# Reshaping a minibinder against an archaeal signal transduction protein

The starting design was a 90-residue minibinder that laid its first and third helices against a signal transduction protein from a Thermoprotei archaeon, possibly just one domain of it.

Target sequence: MKLPVMVREVMTPTIVSVDASASVKDAANLMLEKGIGSVIVMEGEKPVGIMTERDILKRVVVKGLDPATTKVKEVMSSPLVTVKADTYIVDASRIMAEKNIRRLLVVEDSKAVGIVTEKDLLRALNSYLALGLKI

Starting binder sequence: DEDDEEDEEDIEELADAKKELVDDFEKVIEALDDDDDGATVAALKLLEKAQKMYEKYYKRLKKFFSKEELEIFFAAIAAAILLLLLILSR

Here is the predicted structure of the unmutated complex.
Amino acid sequence: MKLPVMVREVMTPTIVSVDASASVKDAANLMLEKGIGSVIVMEGEKPVGIMTERDILKRVVVKGLDPATTKVKEVMSSPLVTVKADTYIVDASRIMAEKNIRRLLVVEDSKAVGIVTEKDLLRALNSYLALGLKI
Amino acid sequence: DEDDEEDEEDIEELADAKKELVDDFEKVIEALDDDDDGATVAALKLLEKAQKMYEKYYKRLKKFFSKEELEIFFAAIAAAILLLLLILSR
């Protein structure tokens, strides 16, 4: 509670996404291209879920499904967990711990505006420490 | 004079210790995606280093900072490391 840092200040302010009807293979290729471990799943402009590398391993590869024909909506993680952009990072970390997740979709005025990860939170804390005790 | 030289040494040691702690913390953050216990071991060493920093410097730092400033700084370090360990433990 002593860290007045909000999620909007530390989030990645872009959404990397695929349509819900896209193949798992397309989602995996986008993850590789962008160097990220998850993508947001959209129906039109509405975020409806998240697809992670772990979801691909657990729900596609282990189950012998064909990534080229399996749609992300069939295997994605839902419901999507969100926070408001003005949420303090301490509260965001509590939500991640309580739900056993490593990232949250950030919303502002009902629109997806970014994604925040546990690494973003740790970097924010480390930056705060670097500025502490002005020597 | 001699007291001024000791104060300058204390300030330099503190600045170096703080920089080292921040740099080590960043290395652990970068290592979070490892699939072994390397990040956990590094995080535990970071906690030990922070505790040693408190033990070594707290009384010496009271010459330069208020009790409140020091308590806030070390509480923030503890909170950051505990968050890191919580993330690594799941």
């Amino acid at each position: 509670m002593k860290l007045p840092v909000m999620v909007r200040e530390v989030m990645t302010p872009t959404i990397v996404s695929v349509d819900a009807s896209a193949s798992v293979k397309d989602a995996a290729n986008l993850m590789l291209e962008k160097g990220i471990g998850s993508v947001i799943v959209m129906e039109g402009e509405k975020p409806v879920g998240i697809m992670t590398e772990r979801d691909i391993l657990k729900r596609v590869v282990v189950k012998g499904l064909d990534p080229a024909t399996t749609k992300v909506k069939e295997v994605m993680s839902s419901p999507l967990v969100t926070v408001k952009a003005d949420t303090y990072i301490v509260d965001a970390s509590r939500i991640m711990a309580e739900k056993n997740i490593r990232r949250l979709l950030v919303v502002e005025d009902s629109k997806a505006v970014g994604i925040v990860t546990e690494k973003d939170l740790l970097r924010a804390l480390n930056s705060y420490l670097a500025l502490g005790l002005k020597i | 004079d001699e007291d001024d030289e000791e104060d300058e040494e204390d300030i330099e040691e503190l600045a170096d210790a703080k920089k080292e702690l921040v740099d080590d913390f960043e290395k652990v953050i970068e290592a979070l995606d490892d699939d072994d216990d390397g990040a956990t071991v590094a995080a535990l060493k970071l906690l030990e280093k922070a505790q040693k920093m408190y033990e070594k410097y707290y009384k010496r730092l009271k010459k330069f900072f208020s009790k409140e400033e020091l308590e806030i700084f070390f509480a923030a370090i503890a909170a950051a490391i505990l968050l890191l360990l919580l993330i690594l433990s799941r």

All structures and changes in binding described here came from computation, and none was checked by experiment.

Binder Phe25, Ile29, Leu83, Leu84 and Ile87 gathered around Leu122 on a target helix. Nearby, binder Glu26, Asp33 and Arg90 formed salt bridges with target Arg123, Lys119 and Glu118, respectively. At the other end, binder Lys18 and several hydrophobic residues met the target's C-terminal tail. Each design below changed the binder in the running best, initially this starting design, and was compared with it.

## 1. Phe25Glu and Ile87Met

Binder Phe25 rested on target Leu122 and Asn126, and Ile87 on target Glu118 and Leu122. Replacing both made predicted binding weaker, and no reliable pose emerged. A carboxylate beside a leucine may have been costly, though the methionine could also have contributed.

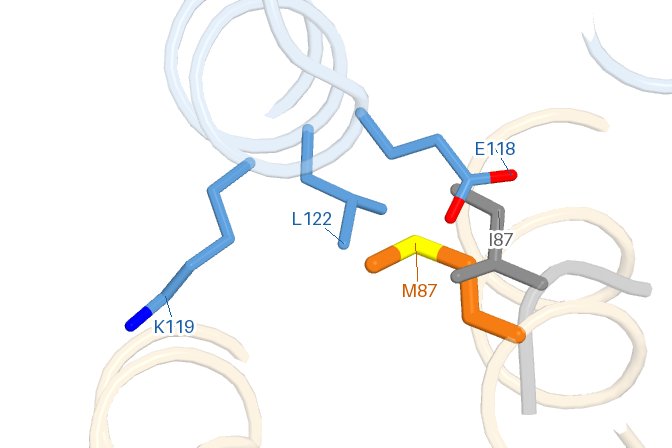
Ile87Met near target Glu118, Lys119 and Leu122, with the old side chain gray, the new one orange and target residues blue. Dashes in these pictures mark polar contacts in a single prediction; a bond that most other predictions lack is treated as absent in the text.

## 2. Leu14Arg and Leu32Asp

Binder Leu14 touched target Ile135, while Leu32 lay against target Lys119. The design underperformed in silico and could not be placed with confidence. Both replacements put charge where nonpolar packing had been, which a possible pairing of aspartate with lysine apparently did not repay.

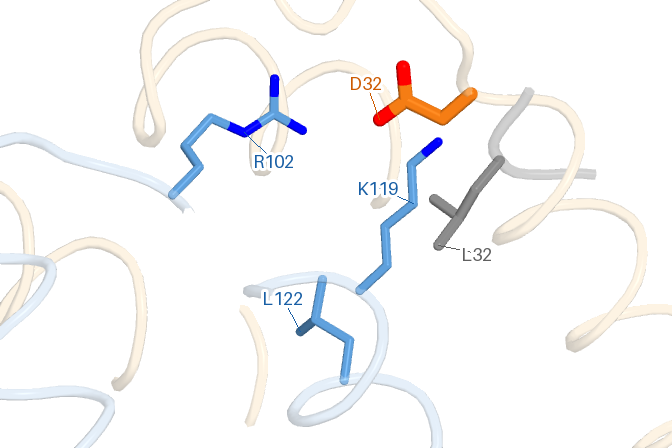
Leu32Asp beside target Arg102, Lys119 and Leu122.

## 3. Ile29Ala and Leu84Trp

Both binder residues contacted target Leu122, and Ile29 also reached target Arg123. This pair ranked lower, leaving the binding arrangement uncertain. Alanine may have opened a gap, or tryptophan may have crowded the same patch.

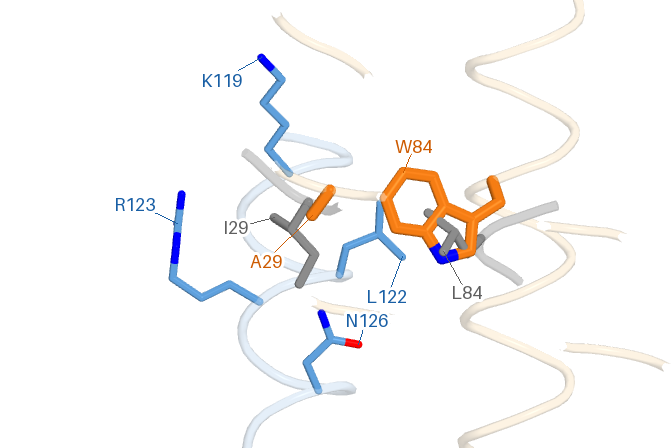
Ile29Ala and Leu84Trp around target Lys119, Leu122, Arg123 and Asn126.

## 4. Glu26Asp and Ile72Asn

Binder Glu26 held the salt bridge to target Arg123, and Ile72 grazed target Lys2. The modelled interaction got stronger, and both replacements entered the running best.

The shorter Asp26 gave up the bridge and only brushed target Asn126, while Asn72 lay loosely by the target's N-terminus and Tyr128. Binder Ala79 gained packing on target Leu125, and Arg90 on target Asn100. A small resettling may have helped, since the new side chains' own contacts explained little.

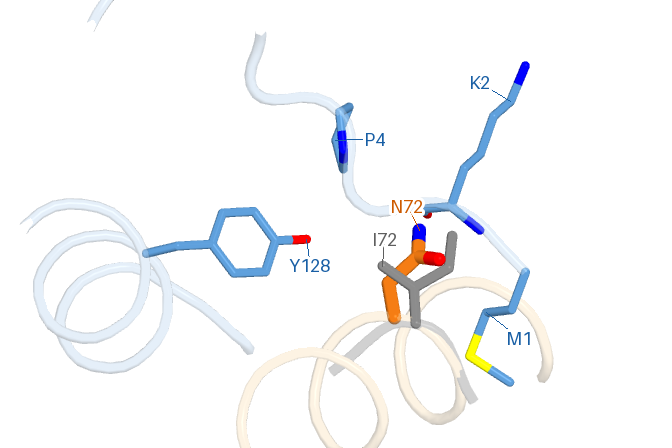
Ile72Asn near target Met1, Lys2, Pro4 and Tyr128, with the old binder laid onto the new pose.

## 5. Ile29Arg and Ala75Pro

Binder Ile29 covered target Leu122 and Arg123, and Ala75 touched target Met1. Predicted binding was far weaker, with no dependable pose. Arginine would bring positive charge to an already basic patch, and proline, lacking a backbone amide hydrogen, could have disrupted the third helix.

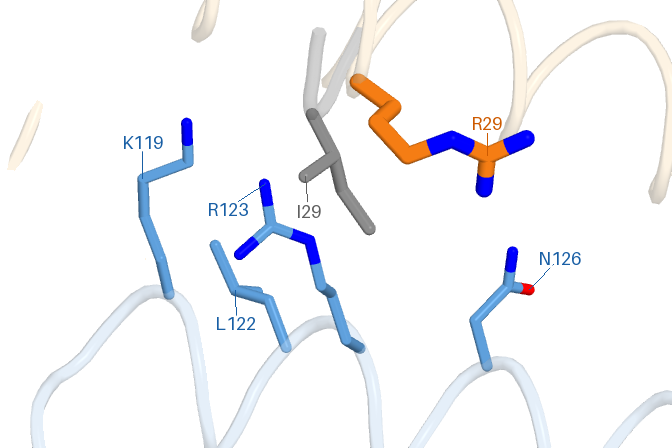
Ile29Arg near target Lys119, Leu122, Arg123 and Asn126, overlaid on the earlier pose.

## 6. Ala80Leu and Leu86Trp

Binder Ala80 reached only target Leu125, and Leu86 sat on target Ala97. The design outperformed the running best in silico and succeeded it.

Leu80 now spanned target Leu122, Leu125 and Asn126, whereas Trp86 kept the same partner as before. Leucine probably filled space that alanine had left empty, although the two replacements were not separated.

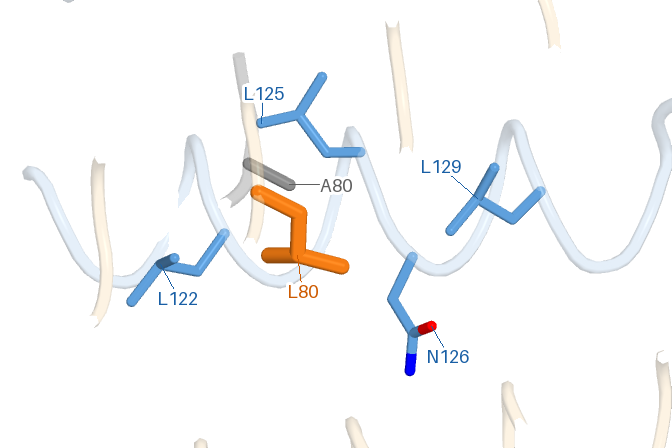
Ala80Leu among target Leu122, Leu125, Asn126 and Leu129.

## 7. Asp26Leu and Asp33Leu

Binder Asp26 lightly touched target Asn126, and Asp33 paired with target Lys119. Exchanging both for leucine was predicted to be very harmful, and no convincing complex formed. Removing two acids near target Lys119 and Arg123 plausibly spoiled the charge match.

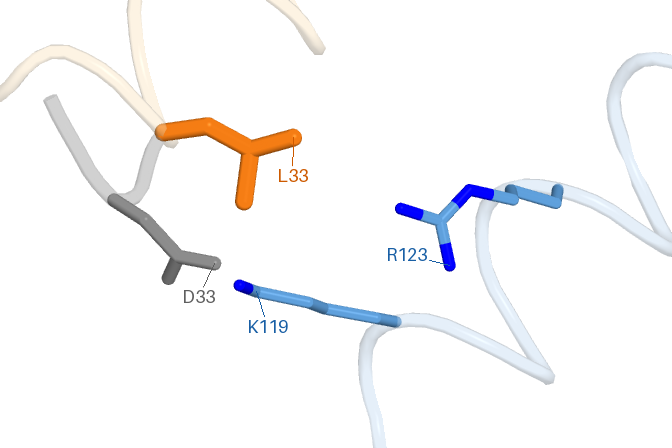
Asp33Leu beside target Lys119 and Arg123.

## 8. Trp86Ile

Binder Trp86 leaned on target Ala97. The replacement was predicted to be harmless but brought no gain, so the running best kept tryptophan. Isoleucine made the same contact, suggesting that the large ring was unnecessary.

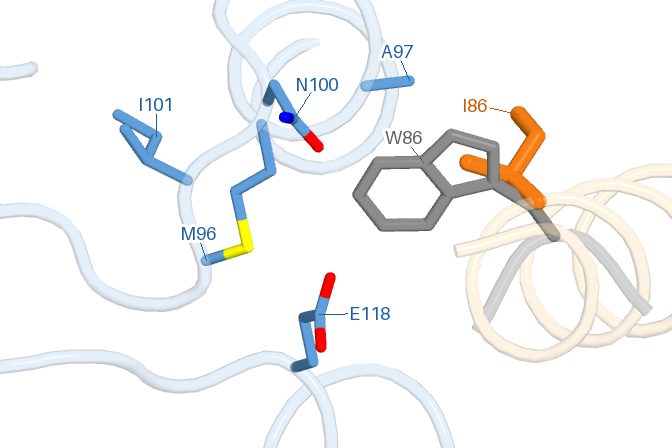
Trp86Ile near target Met96, Ala97, Asn100, Ile101 and Glu118.

## 9. Lys18Trp and Leu70Ile

Binder Lys18 hydrogen-bonded to the backbone of target Ala130 and Gly132, while Leu70 contacted target Leu133. The modelled interaction got weaker.

Trp18 bonded instead to the backbone of target Leu129 and packed on that residue and Leu133, but Ile70 found no lasting partner. Lysine's amine may suit the carbonyls at this helix end better than an indole, though the lost packing at position 70 could also have mattered.

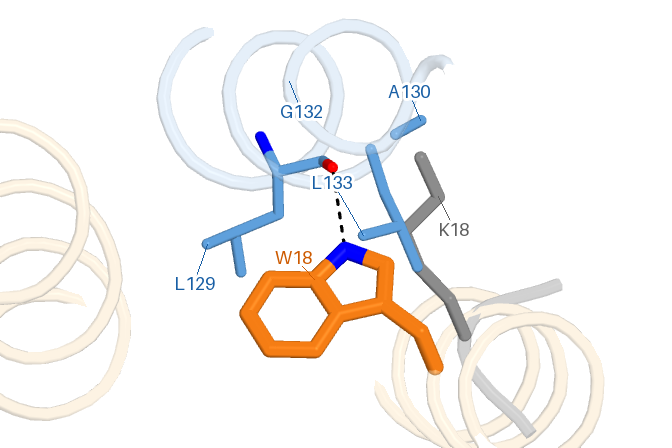
Lys18Trp beside target Leu129, Ala130, Gly132 and Leu133.

## 10. Leu83Met and Trp86Val

Binder Leu83 lay against target Ser93 and Leu122, with Trp86 still on target Ala97. This design ranked higher and became the running best.

Met83 kept both partners and added target Glu118 and Leu121, while Val86 retained the alanine contact. Methionine's long, flexible chain likely reached farther between the target helices, though valine's share of the gain remained unknown.

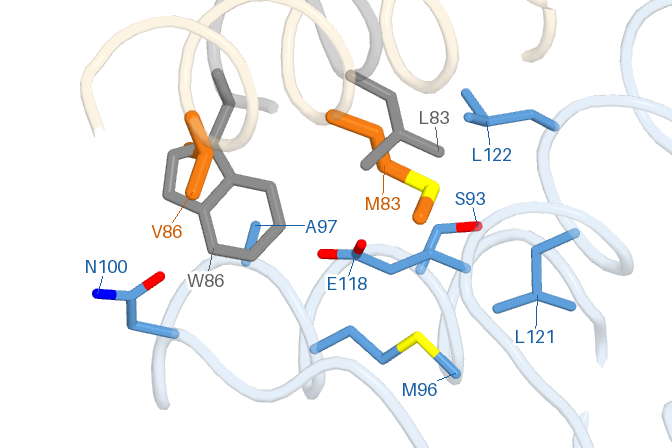
Leu83Met and Trp86Val facing target Ser93, Met96, Ala97, Asn100, Glu118, Leu121 and Leu122.

## 11. Ala75Leu and Met83Val

Binder Ala75 touched target Met1, and Met83 bridged target Ser93, Glu118, Leu121 and Leu122. Together the replacements were predicted to be harmful. Leu75 found no additional partner, and Val83 retained only target Leu122, supporting the inference that position 83 needed reach.

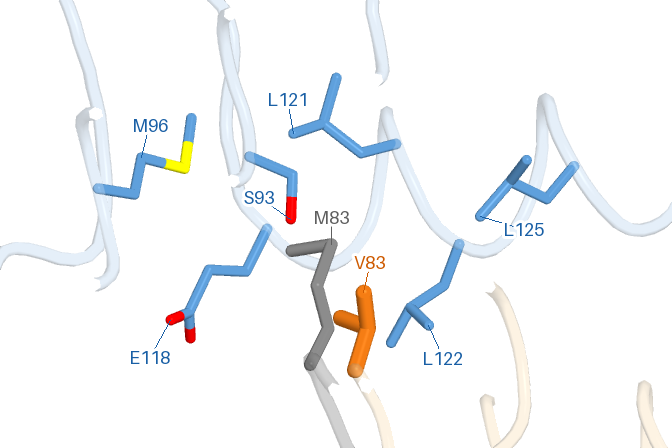
Met83Val near target Ser93, Met96, Glu118, Leu121, Leu122 and Leu125.

## 12. Asp33Pro and Leu80Gln

Binder Asp33 formed the bridge to target Lys119, while Leu80 nestled among target Leu122, Leu125, Asn126 and Leu129. The design underperformed in silico.

Pro33 lost the bridge and merely skimmed target Arg102. Gln80 hydrogen-bonded to the backbone of target Leu122 but packed only on that residue and Leu125. The new bond apparently could not offset the lost charge pair and reduced nonpolar packing.

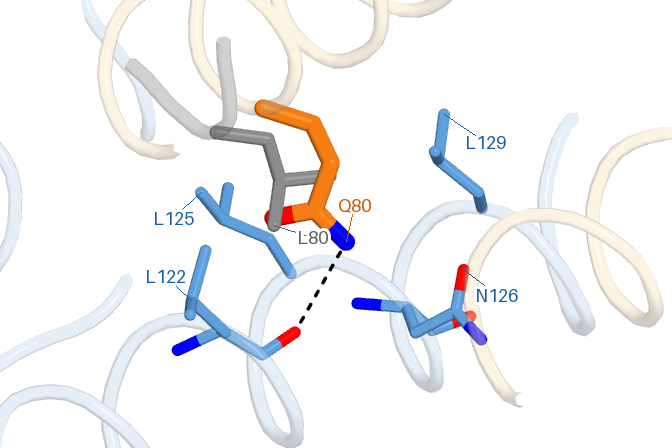
Leu80Gln among target Leu122, Leu125, Asn126 and Leu129.

## 13. Ile77Tyr

Binder Ile77 rested against target Leu129. This single replacement was predicted to be helpful and was carried forward.

Tyr77 itself only grazed that leucine. However, binder Leu21 now packed on it, Ile29 contacted target Arg123, and Lys18 traded a backbone bond with target Leu133 for one with Ile135. The benefit may have been indirect, with the ring adjusting how the binder's helices sat.

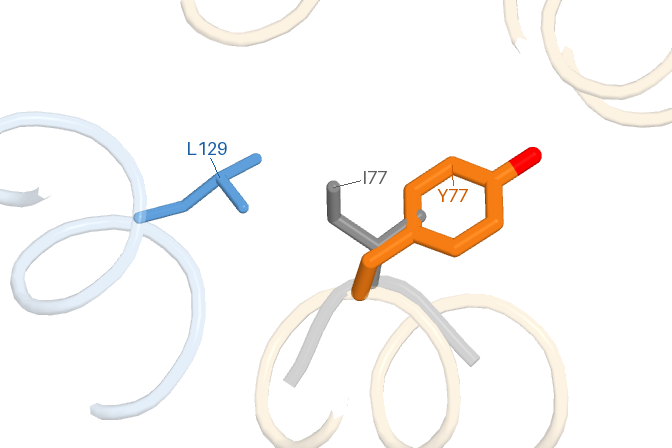
Ile77Tyr beside target Leu129.

## 14. Ala15Trp and Arg90Asp

Binder Ala15 contacted target Ile135. Arg90 paired with target Glu118 while lying against the like-charged target Arg102. The design ranked far lower.

Asp90 formed salt bridges with target Arg54 and Arg102 instead, which alone would look attractive. Yet Trp15 hardly touched the tail, and binder Lys18 lost its bond to target Ile135. Either a displaced tail or an acid near target Glu118 could have outweighed the new bridges.

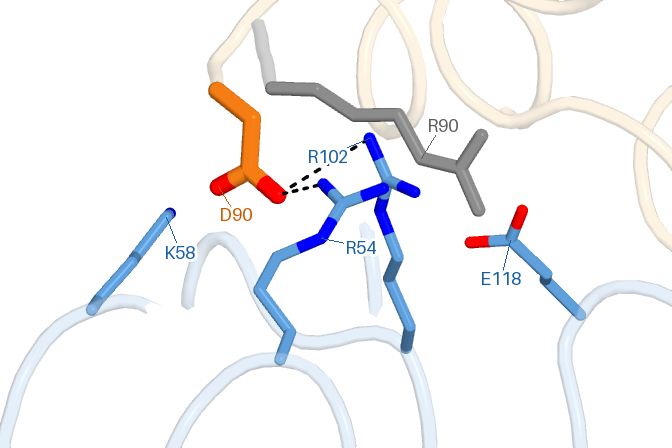
Arg90Asp near target Arg54, Lys58, Arg102 and Glu118.

## 15. Leu32Tyr and Val86Ile

Binder Leu32 now made only glancing contact with target Glu118, Lys119 and Leu122, while Val86 sat on target Met96 and Ala97. The modelled interaction became much weaker.

Tyr32 hydrogen-bonded to target Glu118 and packed on Lys119, but Ile86 scarcely reached target Ala97. Since isoleucine had been tolerated in design 8, the bulky tyrosine may have shifted the binder, although the background had changed since then.

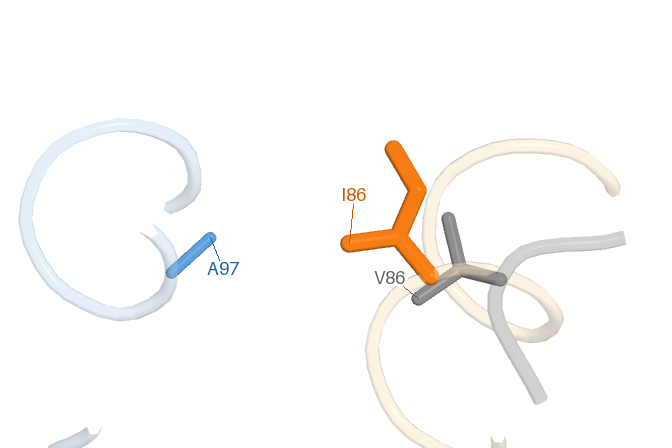
Val86Ile beside target Ala97, with the old binder laid onto the new pose.

## 16. Asn72Pro and Tyr77Glu

Binder Asn72 brushed the target's N-terminus and Tyr128, and Tyr77 brushed target Leu129. The pair was predicted to be strongly harmful.

Pro72 packed on target Tyr128 and Glu77 on target Leu129, so closer contact alone was not enough. Proline may have distorted the helix, while glutamate placed charge against a hydrophobic side chain.

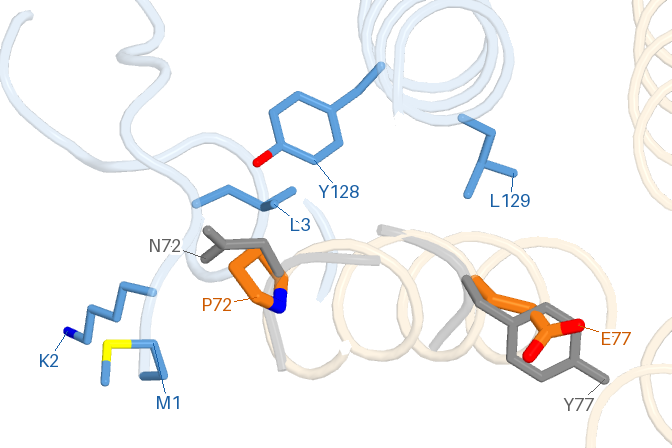
Asn72Pro and Tyr77Glu near target Met1, Lys2, Leu3, Tyr128 and Leu129.

## 17. Ala15Val and Phe25Tyr

Binder Ala15 lay on target Ile135, and Phe25 on target Asn126. Predicted binding fell sharply.

Tyr25 kept its partner, but Val15 made no stable contact. Binder Lys18 lost its bond to target Ile135, and Asp26 lost one it had acquired with target Asn126. Both neighborhoods may have had little room for extra atoms, though the contacts did not fully explain so large a drop.

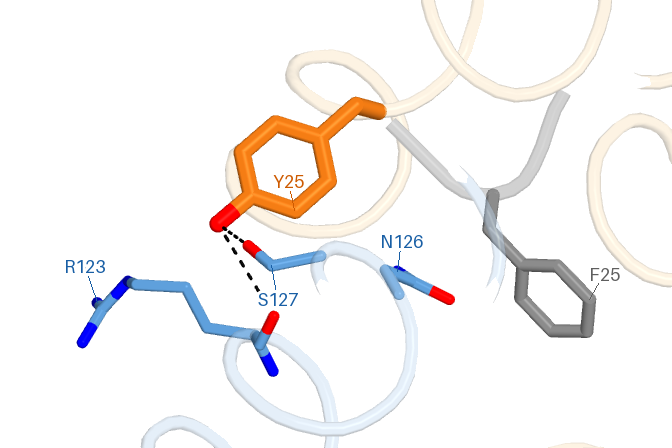
Phe25Tyr near target Arg123, Asn126 and Ser127, with the old binder laid onto the new pose.

## 18. Lys18Arg and Ala76Glu

Binder Lys18 bonded to the backbone of target Ala130, Gly132 and Ile135, and Ala76 touched target Leu3. This design ranked much lower and yielded no trustworthy pose. Arginine's broad head may have fitted the carbonyls poorly, or glutamate may have been unwelcome against leucine.

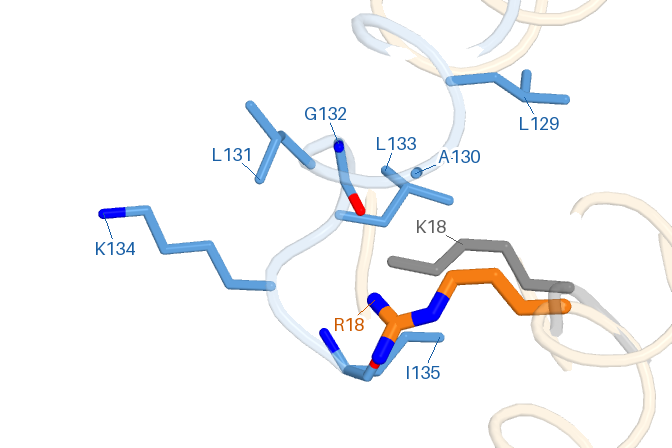
Lys18Arg beside target residues Leu129 through Ile135, overlaid on the earlier pose.

## The resulting binder and the target's preferences

Design 13 was the overall best, with a confidently modelled interface and far stronger predicted binding than the start. It carried Glu26Asp, Ile72Asn, Ile77Tyr, Ala80Leu, Leu83Met and Leu86Val.

Final binder sequence: DEDDEEDEEDIEELADAKKELVDDFDKVIEALDDDDDGATVAALKLLEKAQKMYEKYYKRLKKFFSKEELENFFAAYAALILMLLVILSR

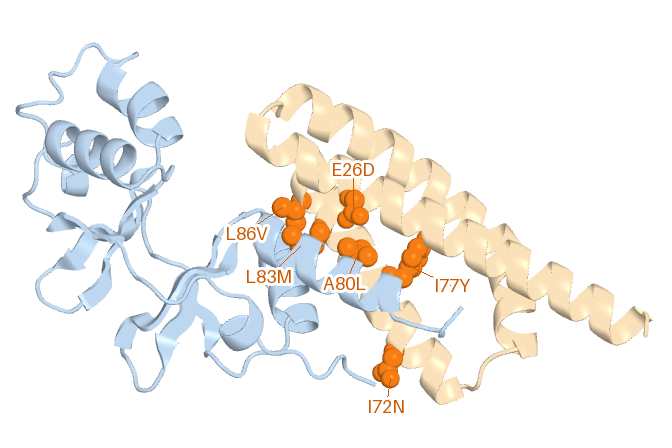
The final complex, with the target pale blue, the binder pale orange and side chains differing from the start as orange spheres.

The predictions favored a fitted hydrophobic center: binder Leu80 across target Leu122, Leu125 and Leu129, flexible Met83 reaching toward target Ser93 and Leu121, and Phe25 and Ile29 alongside. Position 86 accepted several hydrophobic sizes against target Ala97. Tyrosine at binder position 77 was the only gain isolated to one replacement, so the other preferences are less certain.

Around that center, the predictions favored binder Lys18 for the backbone of the target's tail, small Ala15 beside target Ile135, and Asp26 near target Asn126. They also favored keeping binder Asp33 paired with target Lys119, and Arg90 with target Glu118. They argued against charge at nonpolar contacts, proline within the third helix, extra bulk at binder positions 15 and 32, and shortening the side chain at position 83.